Biochemist: The target is an HPr family phosphocarrier protein from Thiopseudomonas alkaliphila, and the binder is an antibody Fv with a heavy and a light chain, each numbered sequentially.
Target sequence: MLTTQLTIVNQRGLHGRASMKFVELARRFPCEIQAGTSLEQLVDGKNILSLMLLAAAKGQQIVITAKGEAQQEAITALTELVEAGFYEEQ
Starting binder: VH: EVKLQESGPSLVKPSQTLSLTCSVTGDSATFDEWSWIRQFPGNRLEYMGFVELGGSTYYNPSLKSRISITRDTSKNQYYLDLNSVTTEDTAVYYCANLLFGYWGQGTTVTVSS VL: DIELTQSPATLSVTPGNSVSISCRASQSISAAGGFKFLFWYQQKSHESPRLLIKYADELASGIPSRFSGSGSGTDFTLSINSVETEDLAVYFCQQENYNGTTFGGGTKLEIK

Here is the predicted structure of the unmutated complex.
Amino acid sequence: MLTTQLTIVNQRGLHGRASMKFVELARRFPCEIQAGTSLEQLVDGKNILSLMLLAAAKGQQIVITAKGEAQQEAITALTELVEAGFYEEQ
Amino acid sequence: EVKLQESGPSLVKPSQTLSLTCSVTGDSATFDEWSWIRQFPGNRLEYMGFVELGGSTYYNPSLKSRISITRDTSKNQYYLDLNSVTTEDTAVYYCANLLFGYWGQGTTVTVSS
Amino acid sequence: DIELTQSPATLSVTPGNSVSISCRASQSISAAGGFKFLFWYQQKSHESPRLLIKYADELASGIPSRFSGSGSGTDFTLSINSVETEDLAVYFCQQENYNGTTFGGGTKLEIK
């Protein structure tokens, strides 16, 4: 299992459009992917409603875990997406 | 099955405000964002903006001074207001949830004296 | 804003043959893990647009496998293998970038 902690950098944070980008990218990988505001509050990273409810804002930290086949590739891709601010205004 | 339907006037005079309603029926519990797109004569599509379930909006900069997108979640309705229209605003207006690929049937609005 | 230029504007094809439609962006379309924010739509006469291709190369739900998308950077292609008469439509590319969504001008596919 791989774990990373990232800062939300886009103005709107993890709102619906950003959450959908996360979910659709995560669904391209066979591994289990979870995300949350802490390791104790992880939700399914392939579930749009669960991610939206995190309501992570610009400047807040999120934790992403990946477990299984292609876990490193998943972490790398999701890290790139989050660090790019979901390709939204920062 | 989710259905989106646009309604409002088909004829608006120049300088007036164009007001449209998008009514959503069916199971849309996972939808959190509602967009307006218009299509001009000659097929060109223009993205106008969206409103989120929480009330946050995005507007195309070319329309930003004239556009307002709002919602009434108790009615499952989403509204477009476009101020100070001209004949160049004549188009078919669509509401859509682009995240899931749902589009309304469109409503034709003509701006003419 | 990223300008999308489609070519050709009109394309005529005999059923059973294959076609390609080009979409060129004025700036590179960003990607994370091969994830490109470019989409293709089909619009038949008197209908609203229908999503065909997501993220440049992913087939949308319910779309026949004769449709496919490819490309990267500024150059993207929609391909239709073995065109059917029901494919008569206008096809649009669409992109999403930092605070901007734009559409291509459309390509009309005519069936001979």
């Amino acid at each position: 299992m791989l774990t990373t902690q990232l800062t939300i950098v886009n103005q709107r944070g993890l709102h619906g459009r950003a959450s959908m980008k996360f979910v659709e990218l995560a669904r391209r990988f066979p591994c289990e992917i979870q995300a949350g505001t802490s390791l104790e509050q992880l939700v399914d990273g392939k579930n749009i409603l669960s991610l939206m409810l995190l309501a992570a804002a610009k400047g807040q930290q999120i934790v992403i875990t990946a477990k299984g086949e292609a876990q490193q590739e998943a972490i790398t891709a999701l890290t790139e997406l989050v660090e790019a601010g979901f390709y939204e205004e920062q | 099955e989710v259905k989106l339907q646009e309604s409002g006037p088909s004829l608006v005079k120049p300088s007036q405000t164009l007001s449209l309603t998008c009514s959503v029926t069916g199971d849309s519990a996972t939808f959190d964002e509602w967009s307006w797109i218009r299509q001009f004569p000659g097929n060109r599509l223009e993205y106008m903006g969206f409103v989120e379930l929480g009330g946050s909006t995005y507007y195309n900069p070319s329309l930003k001074s004239r556009i307002s997108i709002t919602r009434d979640t108790s009615k499952n309705q989403y509204y477009l207001d476009l101020n100070s229209v001209t004949t160049e605003d004549t188009a078919v207006y669509y509401c859509a949830n682009l995240l899931f690929g749902y589009w309304g049937q469109g409503t034709t609005v003509t701006v003419s004296s | 804003d990223i300008e999308l230029t489609q070519s050709p504007a009109t394309l005529s094809v005999t059923p059973g043959n294959s076609v390609s439609i080009s979409c060129r962006a004025s700036q590179s379309i960003s990607a994370a893990g091969g994830f490109k924010f470019l989409f293709w739509y089909q619009q038949k006469s008197h209908e609203s647009p229908r999503l065909l291709i997501k993220y440049a190369d992913e087939l949308a739900s319910g779309i026949p496998s004769r449709f496919s998308g490819s490309g990267s950077g500024t150059d993207f292609t929609l391909s239709i293998n073995s065109v059917e008469t029901e494919d008569l439509a206008v096809y649009f590319c669409q992109q999403e970038n930092y605070n901007g969504t734009t559409f291509g001008g459309g390509t009309k596919l005519e069936i001979k």
Every structure here is computed, and any binding effect we mention is a computational prediction, not a measurement. If we introduced F50L in CDR-H2 of the heavy chain, should we expect the binder to improve?

Structural biologist: No, expect no meaningful change in predicted binding. In the starting design, our first reference, heavy Phe50 packs against the target's Arg12. In the mutant, Leu50 only grazes Arg12 and Arg17. Leucine is smaller and lacks the aromatic ring, so the thinner contact makes sense; presumably the original packing contributes little. The reference stays as it is.

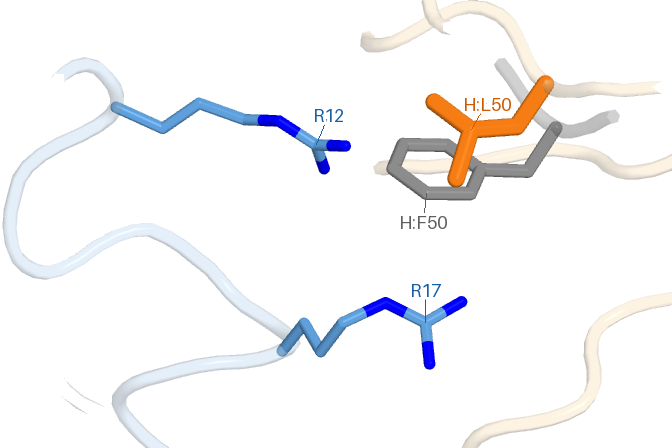
Heavy F50L beside the target's Arg12 and Arg17, with the old side chain in gray, the new one orange and the target's residues blue. Here and below, any dashes link polar atoms that lie close in one sampled model; only those that persist from model to model count as bonds in the text.

Biochemist: Is A29K, in CDR-H1 of the heavy chain, an upgrade?

Structural biologist: No, the model calls it more of a sidegrade. Heavy Ala29 has no steady contact with the target, and neither does Lys29. The new positive charge probably sits too far from the target to matter. The reference is unchanged.

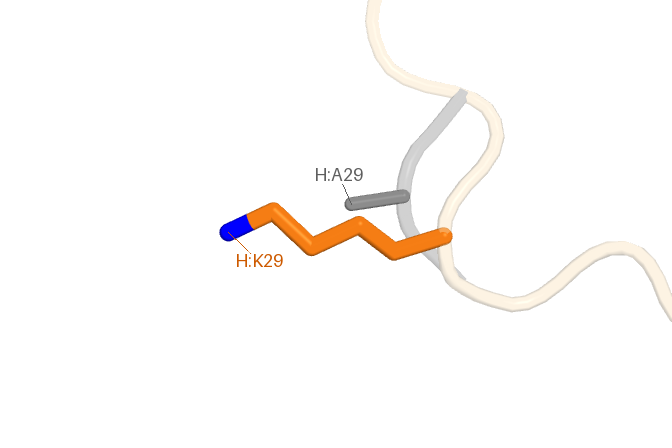
Heavy A29K, with no target residue close enough to be drawn.

Biochemist: How's binding affected by E52L in CDR-H2 of the heavy chain together with F35D in CDR-L1 of the light chain?

Structural biologist: Very negatively, according to the prediction. In the reference, heavy Glu52 lightly touches the target's Arg12 and His15, while light Phe35 packs against Lys21, Glu24, Leu25 and Arg28. The mutant has no reliable modelled pose, so its new contacts can't be described. One likely problem is that Asp35 puts a small charged group where a large greasy ring was, near Glu24, which is also negative. Still, the two mutations came together, so the blame can't be divided. We keep the reference.

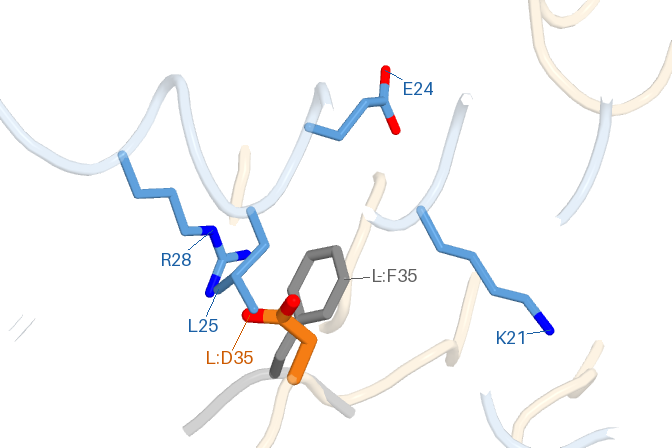
Light F35D laid onto the earlier design's pose, near the target's Lys21, Glu24, Leu25 and Arg28.

Biochemist: Would G34N, in CDR-L1 of the light chain, hurt how this binder sticks to the target?

Structural biologist: No, it should help, by prediction. Light Gly34 barely meets the target's Arg28, whereas the backbone of Asn34 hydrogen-bonds to it. Neighboring Phe35 gives up its packing on Lys21. Since the new bond comes from the backbone, the asparagine side chain may help only indirectly, perhaps by making the loop less flexible than glycine does. Asn34 joins the reference.

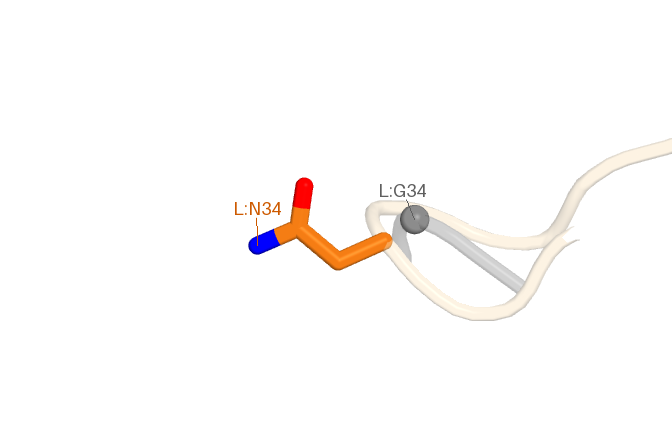
Light G34N, with no target residue close enough to be drawn.

Biochemist: Would you kindly tell me whether the S30I/A32V variant, both in CDR-L1 of the light chain, is a gain or a loss for binding, in your view?

Structural biologist: Seemingly a gain, on the predictions. Light residue 30 packs on the target's Tyr87 as serine and still does as isoleucine. Residue 32 shifts from Glu80 and Leu81, as alanine, to Ala77, Glu80 and Tyr87, as valine. The backbones of Ala31 and Gly33 lose hydrogen bonds to Tyr87 and Glu80. Bulkier, greasier side chains probably suit this partly apolar patch well enough to outweigh that, though we can't say which mutation matters more. Both enter the reference.

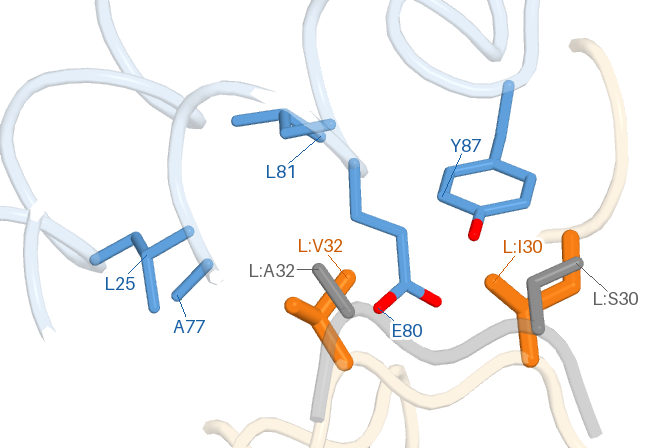
Light S30I and A32V near the target's Leu25, Ala77, Glu80, Leu81 and Tyr87.

Biochemist: If we introduced N34G in CDR-L1 and K54F in the framework, both in the light chain, should we expect the binder to improve?

Structural biologist: No, expect a steep decline in predicted binding. Returning to Gly34 removes the backbone hydrogen bond to the target's Arg28, leaving a faint touch. At 54, the lysine's salt bridge with Glu24 gives way to phenylalanine packing on the same residue. Heavy Leu99 gains packing on Gly16, evidently not enough to compensate. Losing a positive charge opposite Glu24 is a plausible cost, but the pair doesn't separate it from the loss of Asn34. The reference keeps Asn34 and Lys54.

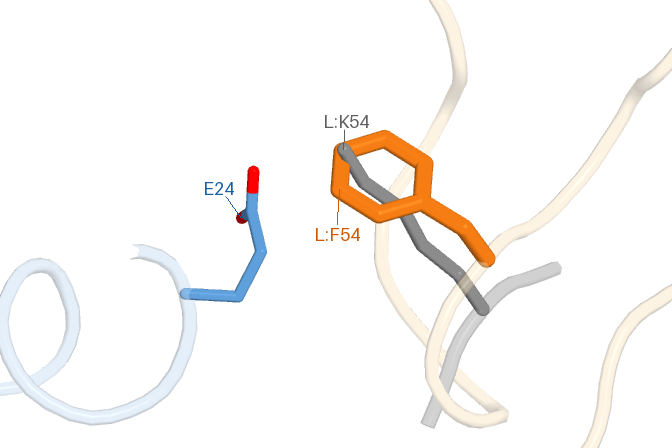
Light K54F beside the target's Glu24.

Biochemist: Is V32K, in CDR-L1 of the light chain, an upgrade?

Structural biologist: No, a serious downgrade in the predictions. Light Val32 packs against the target's Ala77, Glu80 and Tyr87; Lys32 keeps only Tyr87. Elsewhere, light Asp57 loses its salt bridge with Arg28, light Tyr55 its backbone hydrogen bond to Arg28, and heavy Glu52 its packing on Arg12. Heavy Leu99 picks up Gly16. A charged lysine probably fits poorly where a compact greasy side chain was, and no salt bridge with Glu80 appears in return. Val32 stays in the reference.

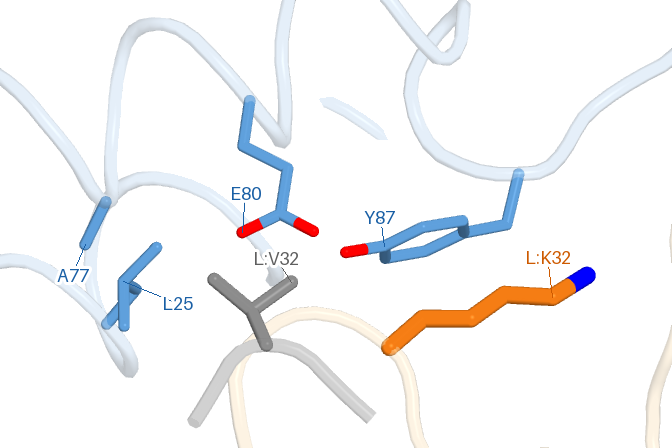
Light V32K near the target's Leu25, Ala77, Glu80 and Tyr87.

Biochemist: How's binding affected by L99P in CDR-H3 of the heavy chain plus F35L in CDR-L1 of the light chain?

Structural biologist: Positively, the model suggests. Yet the direct contacts hold steady: heavy residue 99 packs on the target's Arg17 either way, and light residue 35 on Glu24, Leu25 and Arg28. Around them, heavy Glu33 gains packing on Arg12 and light Val32 on Leu81, while light Glu96 now lies near the like-charged Glu88. These contacts don't clearly explain the gain; proline's stiffness may steady the heavy loop. Both mutations go into the reference, with the credit undivided.

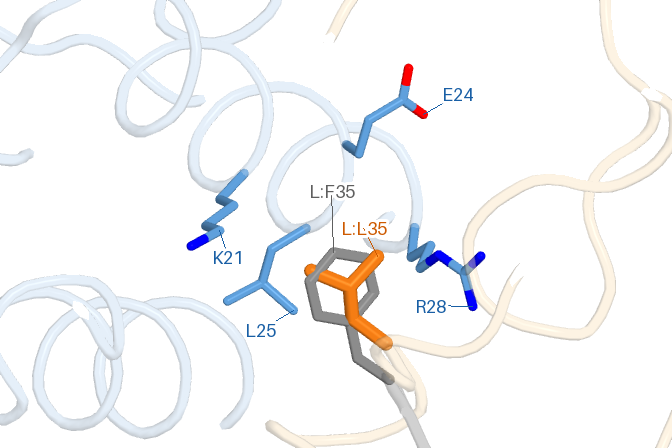
Light F35L near the target's Lys21, Glu24, Leu25 and Arg28.

Biochemist: Would A31D in CDR-L1 and E58L in CDR-L2, both in the light chain, hurt how this binder sticks to the target?

Structural biologist: No, they should help, actually, as far as prediction goes. Light Glu58 sits near the target's Glu24, negative beside negative; Leu58 packs on Glu24 instead. Relief of that repulsion is the likeliest reason. Residue 31 does little visibly, grazing Glu80 and Tyr87 as alanine and only Glu80 as aspartate. Light Asn99 gains a hydrogen bond to Arg17, and Val32 loses Ala77. No mutant separates the two, and both are carried forward.

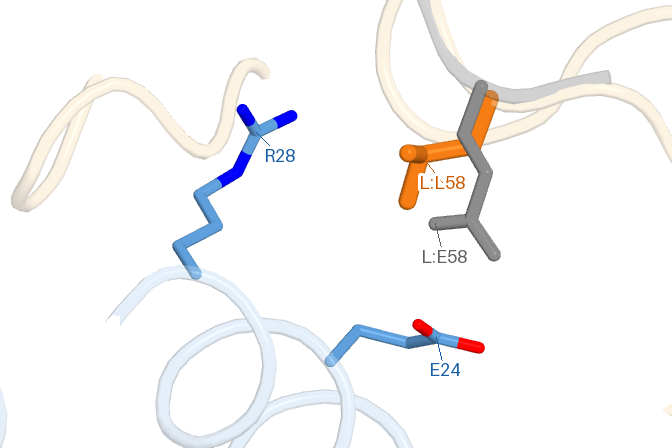
Light E58L near the target's Glu24 and Arg28.

Biochemist: Would you kindly tell me whether the E33Q variant, in CDR-H1 of the heavy chain, is a gain or a loss for binding, in your view?

Structural biologist: Seemingly a heavy loss, by prediction. Heavy Glu33 forms salt bridges with the target's Arg12 and Arg17 and packs on Arg12. Gln33 hydrogen-bonds to Arg17 and packs on it, but leaves Arg12. Light Asn99 gains a hydrogen bond to Arg12, while light Leu35 and Tyr55 lose Lys21, and Leu58 loses Glu24. Glutamine is nearly the same size but uncharged, so the missing negative charge is the likely cause. Glu33 remains in the reference.

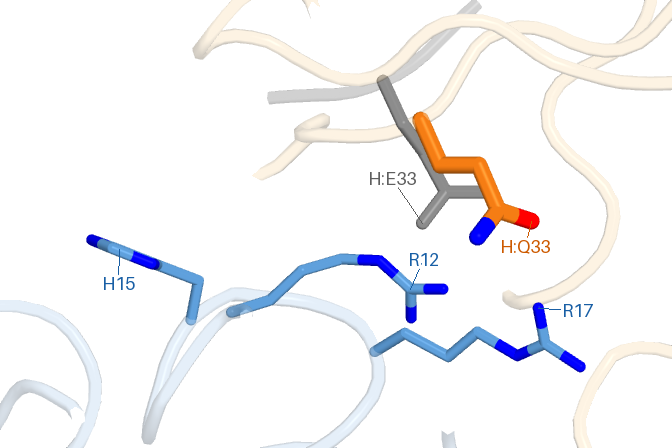
Heavy E33Q near the target's Arg12, His15 and Arg17.

Biochemist: If we introduced P99I in CDR-H3 of the heavy chain and I30L in CDR-L1 of the light chain, should we expect the binder to improve?

Structural biologist: No, expect a marked decline in predicted binding. Locally this looks odd: heavy Pro99 packs on the target's Arg17, and Ile99 reaches Gly16, Arg17 and Met20. Light residue 30 packs on Tyr87 in both forms. The damage shows nearby, where light Val32 loses Leu25 and Glu80, and Leu35 loses Lys21. The contacts don't reveal which mutation causes this. The reference keeps Pro99 and Ile30.

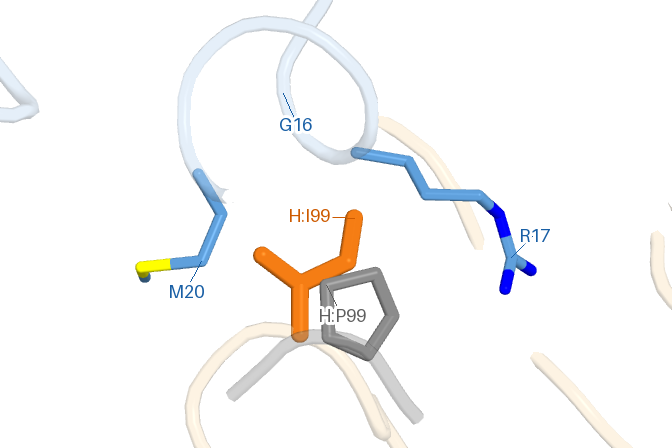
Heavy P99I near the target's Gly16, Arg17 and Met20.

Biochemist: Is Y55M/D57Y, both in CDR-L2 of the light chain, an upgrade?

Structural biologist: No, a large downgrade in the model. Light Tyr55 packs on the target's Lys21 and Glu24, which Met55 barely reaches. Light Asp57 holds a salt bridge with Arg28; Tyr57 finds no steady partner. Leu35 also loses Lys21, and Leu58 loses Glu24. Removing the acid opposite Arg28 probably costs something, but the pair hides each mutation's share. The reference stands.

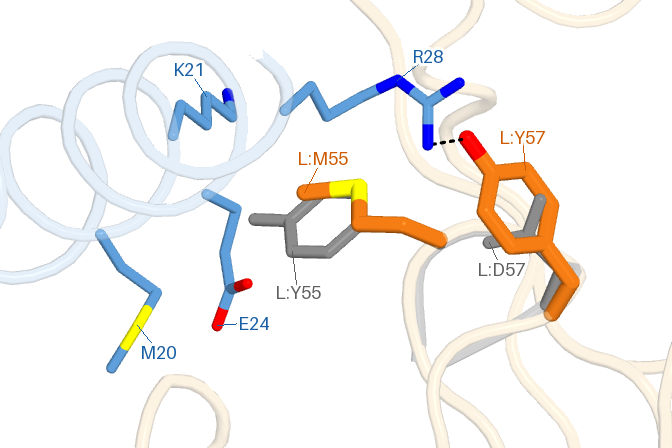
Light Y55M and D57Y near the target's Met20, Lys21, Glu24 and Arg28.

Biochemist: How's binding affected by T30I in CDR-H1 of the heavy chain with N99D in CDR-L3 of the light chain?

Structural biologist: It isn't, really, in the predictions. Heavy Thr30 packs on the target's Leu49 and Met52, while Ile30 keeps only Leu49. Light Asn99 hydrogen-bonds to Arg17; Asp99 forms salt bridges with Arg12 and Arg17 but comes close to the like-charged Glu89. Attraction and repulsion may roughly cancel. The reference keeps Thr30 and Asn99.

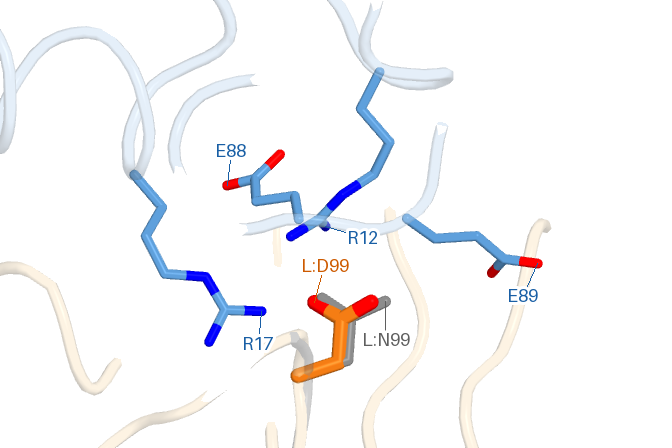
Light N99D near the target's Arg12, Arg17, Glu88 and Glu89.

Biochemist: Would F100G in CDR-H3 of the heavy chain and E96R in CDR-L3 of the light chain hurt how this binder sticks to the target?

Structural biologist: Yes, they're predicted to hurt badly. Heavy Phe100 packs on the target's Met20 and Ile48. Light Glu96 forms salt bridges with Arg17 and Lys21, despite Glu88 nearby. The mutant yields no trustworthy pose. Glycine has no side chain to pack, and Arg96 would set positive against positive, so either could plausibly do harm; the pair can't tell us which does. The reference is kept.

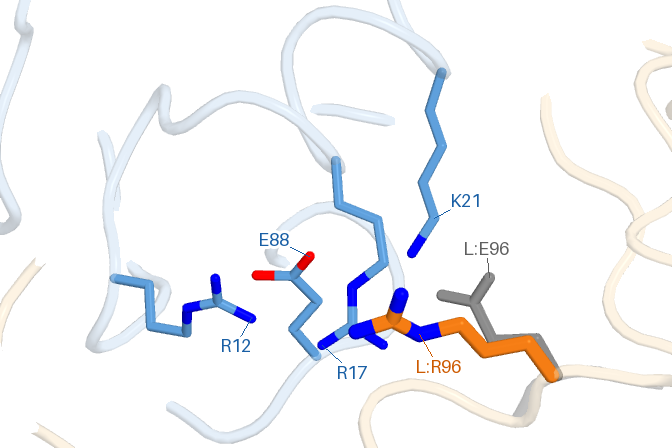
Light E96R laid onto the earlier design's pose, near the target's Arg12, Arg17, Lys21 and Glu88.

Biochemist: Would you kindly tell me whether the D57G/Y98S variant, in CDR-L2 and CDR-L3 of the light chain, is a gain or a loss for binding, in your view?

Structural biologist: Seemingly a loss, by prediction, and a clear one. Gly57 can't form light Asp57's salt bridge with the target's Arg28. Light Tyr98 packs on Tyr87 and Glu88 and shares a backbone-to-backbone hydrogen bond with Tyr87; Ser98 keeps only the packing on Glu88. Leu35 and Asn99 lose Lys21 and Arg17, while Gly33 gains a backbone hydrogen bond to Arg28. Lost charge and lost aromatic surface both probably count, in unknown proportion. The reference is unchanged.

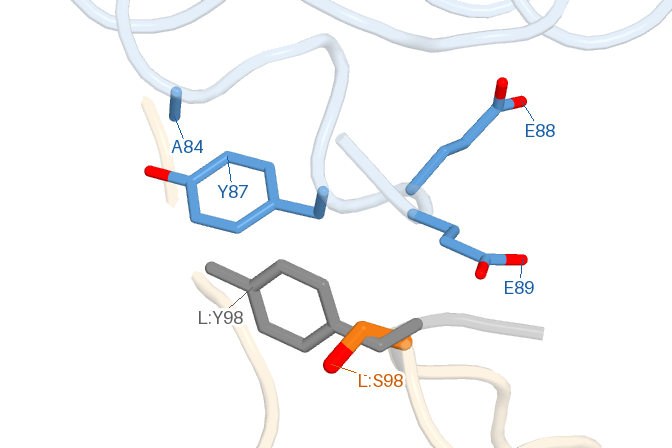
Light Y98S near the target's Ala84, Tyr87, Glu88 and Glu89.

Biochemist: If we introduced L35Y in CDR-L1 of the light chain, should we expect the binder to improve?

Structural biologist: No, expect a sharp decline in predicted binding. Light Leu35 packs on the target's Lys21, Glu24, Leu25 and Arg28; Tyr35 keeps all but Lys21. Its neighbors suffer too: Val32 loses Leu25, Tyr55 loses Lys21 and Leu58 loses Glu24. Phenylalanine was workable here in earlier references, so a ring alone isn't an obvious culprit; tyrosine's added polar hydroxyl may be what fits badly. Leu35 stays.

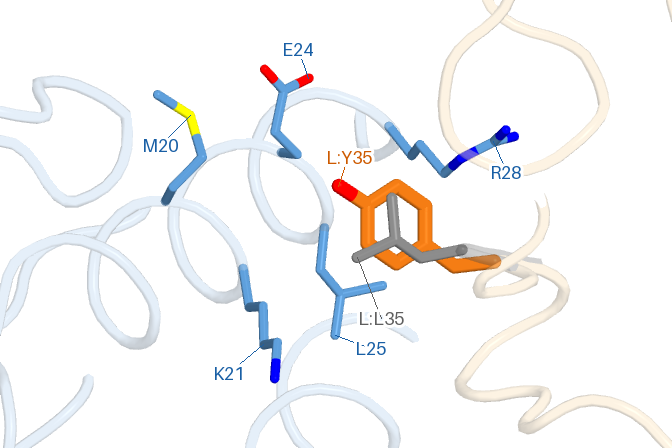
Light L35Y near the target's Met20, Lys21, Glu24, Leu25 and Arg28.

Biochemist: Is T30V, in CDR-H1 of the heavy chain, an upgrade?

Structural biologist: No, more of a sidegrade, by prediction. Heavy Thr30 packs on the target's Leu49 and Met52, which Val30 only brushes. Heavy Asp32 gains a salt bridge with Arg12, while heavy Phe50 loses its packing there. These small shifts probably offset one another. The reference keeps Thr30.

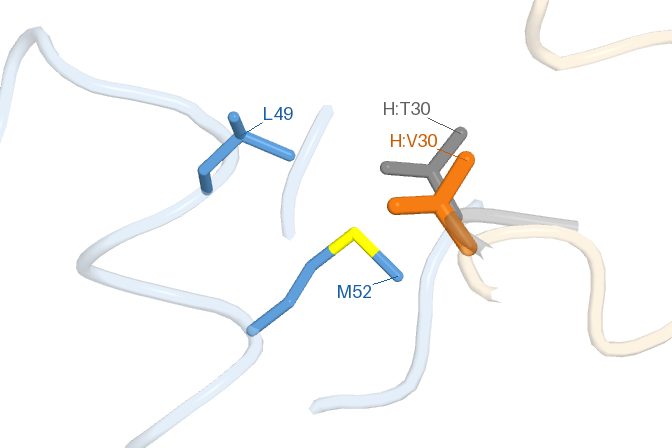
Heavy T30V near the target's Leu49 and Met52.

Biochemist: Which design comes out best overall?

Structural biologist: The reference that took shape with A31D/E58L. It carries L99P in the heavy chain and S30I, A31D, A32V, G34N, F35L and E58L in the light chain, and is predicted to bind far better than the starting design.
Final binder: VH: EVKLQESGPSLVKPSQTLSLTCSVTGDSATFDEWSWIRQFPGNRLEYMGFVELGGSTYYNPSLKSRISITRDTSKNQYYLDLNSVTTEDTAVYYCANLPFGYWGQGTTVTVSS VL: DIELTQSPATLSVTPGNSVSISCRASQSIIDVGNLKFLFWYQQKSHESPRLLIKYADLLASGIPSRFSGSGSGTDFTLSINSVETEDLAVYFCQQENYNGTTFGGGTKLEIK

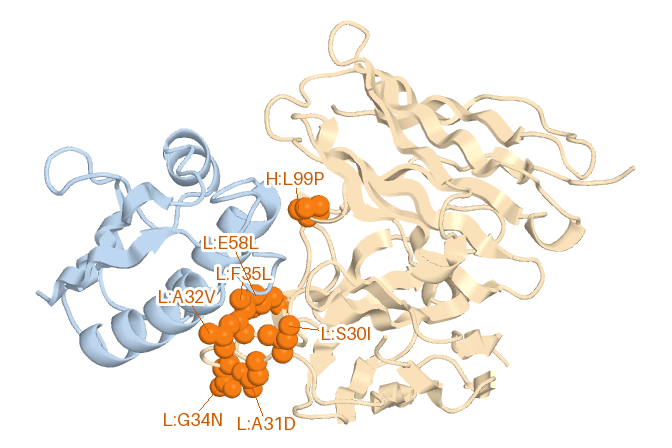
The whole final complex, with the target pale blue, the binder pale orange and the side chains that differ from the start shown as orange spheres.

Biochemist: So what does this target want from a binder?

Structural biologist: The predictions favor matching its charges and filling its greasy patches. Heavy Glu33 should stay acidic opposite Arg12 and Arg17, since even glutamine fares much worse. Light 32 favors a compact greasy residue such as valine, not lysine. Light 35 favors leucine over tyrosine, and light 34 asparagine over glycine; those comparisons each rest on a single mutation.

Other lessons are less certain because the mutations came in pairs. Keep light Glu96 facing Arg17 and Lys21, Asp57 facing Arg28, and Lys54 facing Glu24. Keep the aromatic packing of heavy Phe100 and light Tyr55 and Tyr98. Leucine at light 58 looks better than an acid near Glu24, and proline at heavy 99 and isoleucine at light 30 look worth keeping.

Heavy 29, 30 and 50 seem tolerant, though 29 and 50 were tested only in the starting design. Above all, avoid setting like charges together, burying a charge in the greasy patch, or counting contacts as proof: Ile99 touches more of the target, yet its mutant is predicted to be much worse.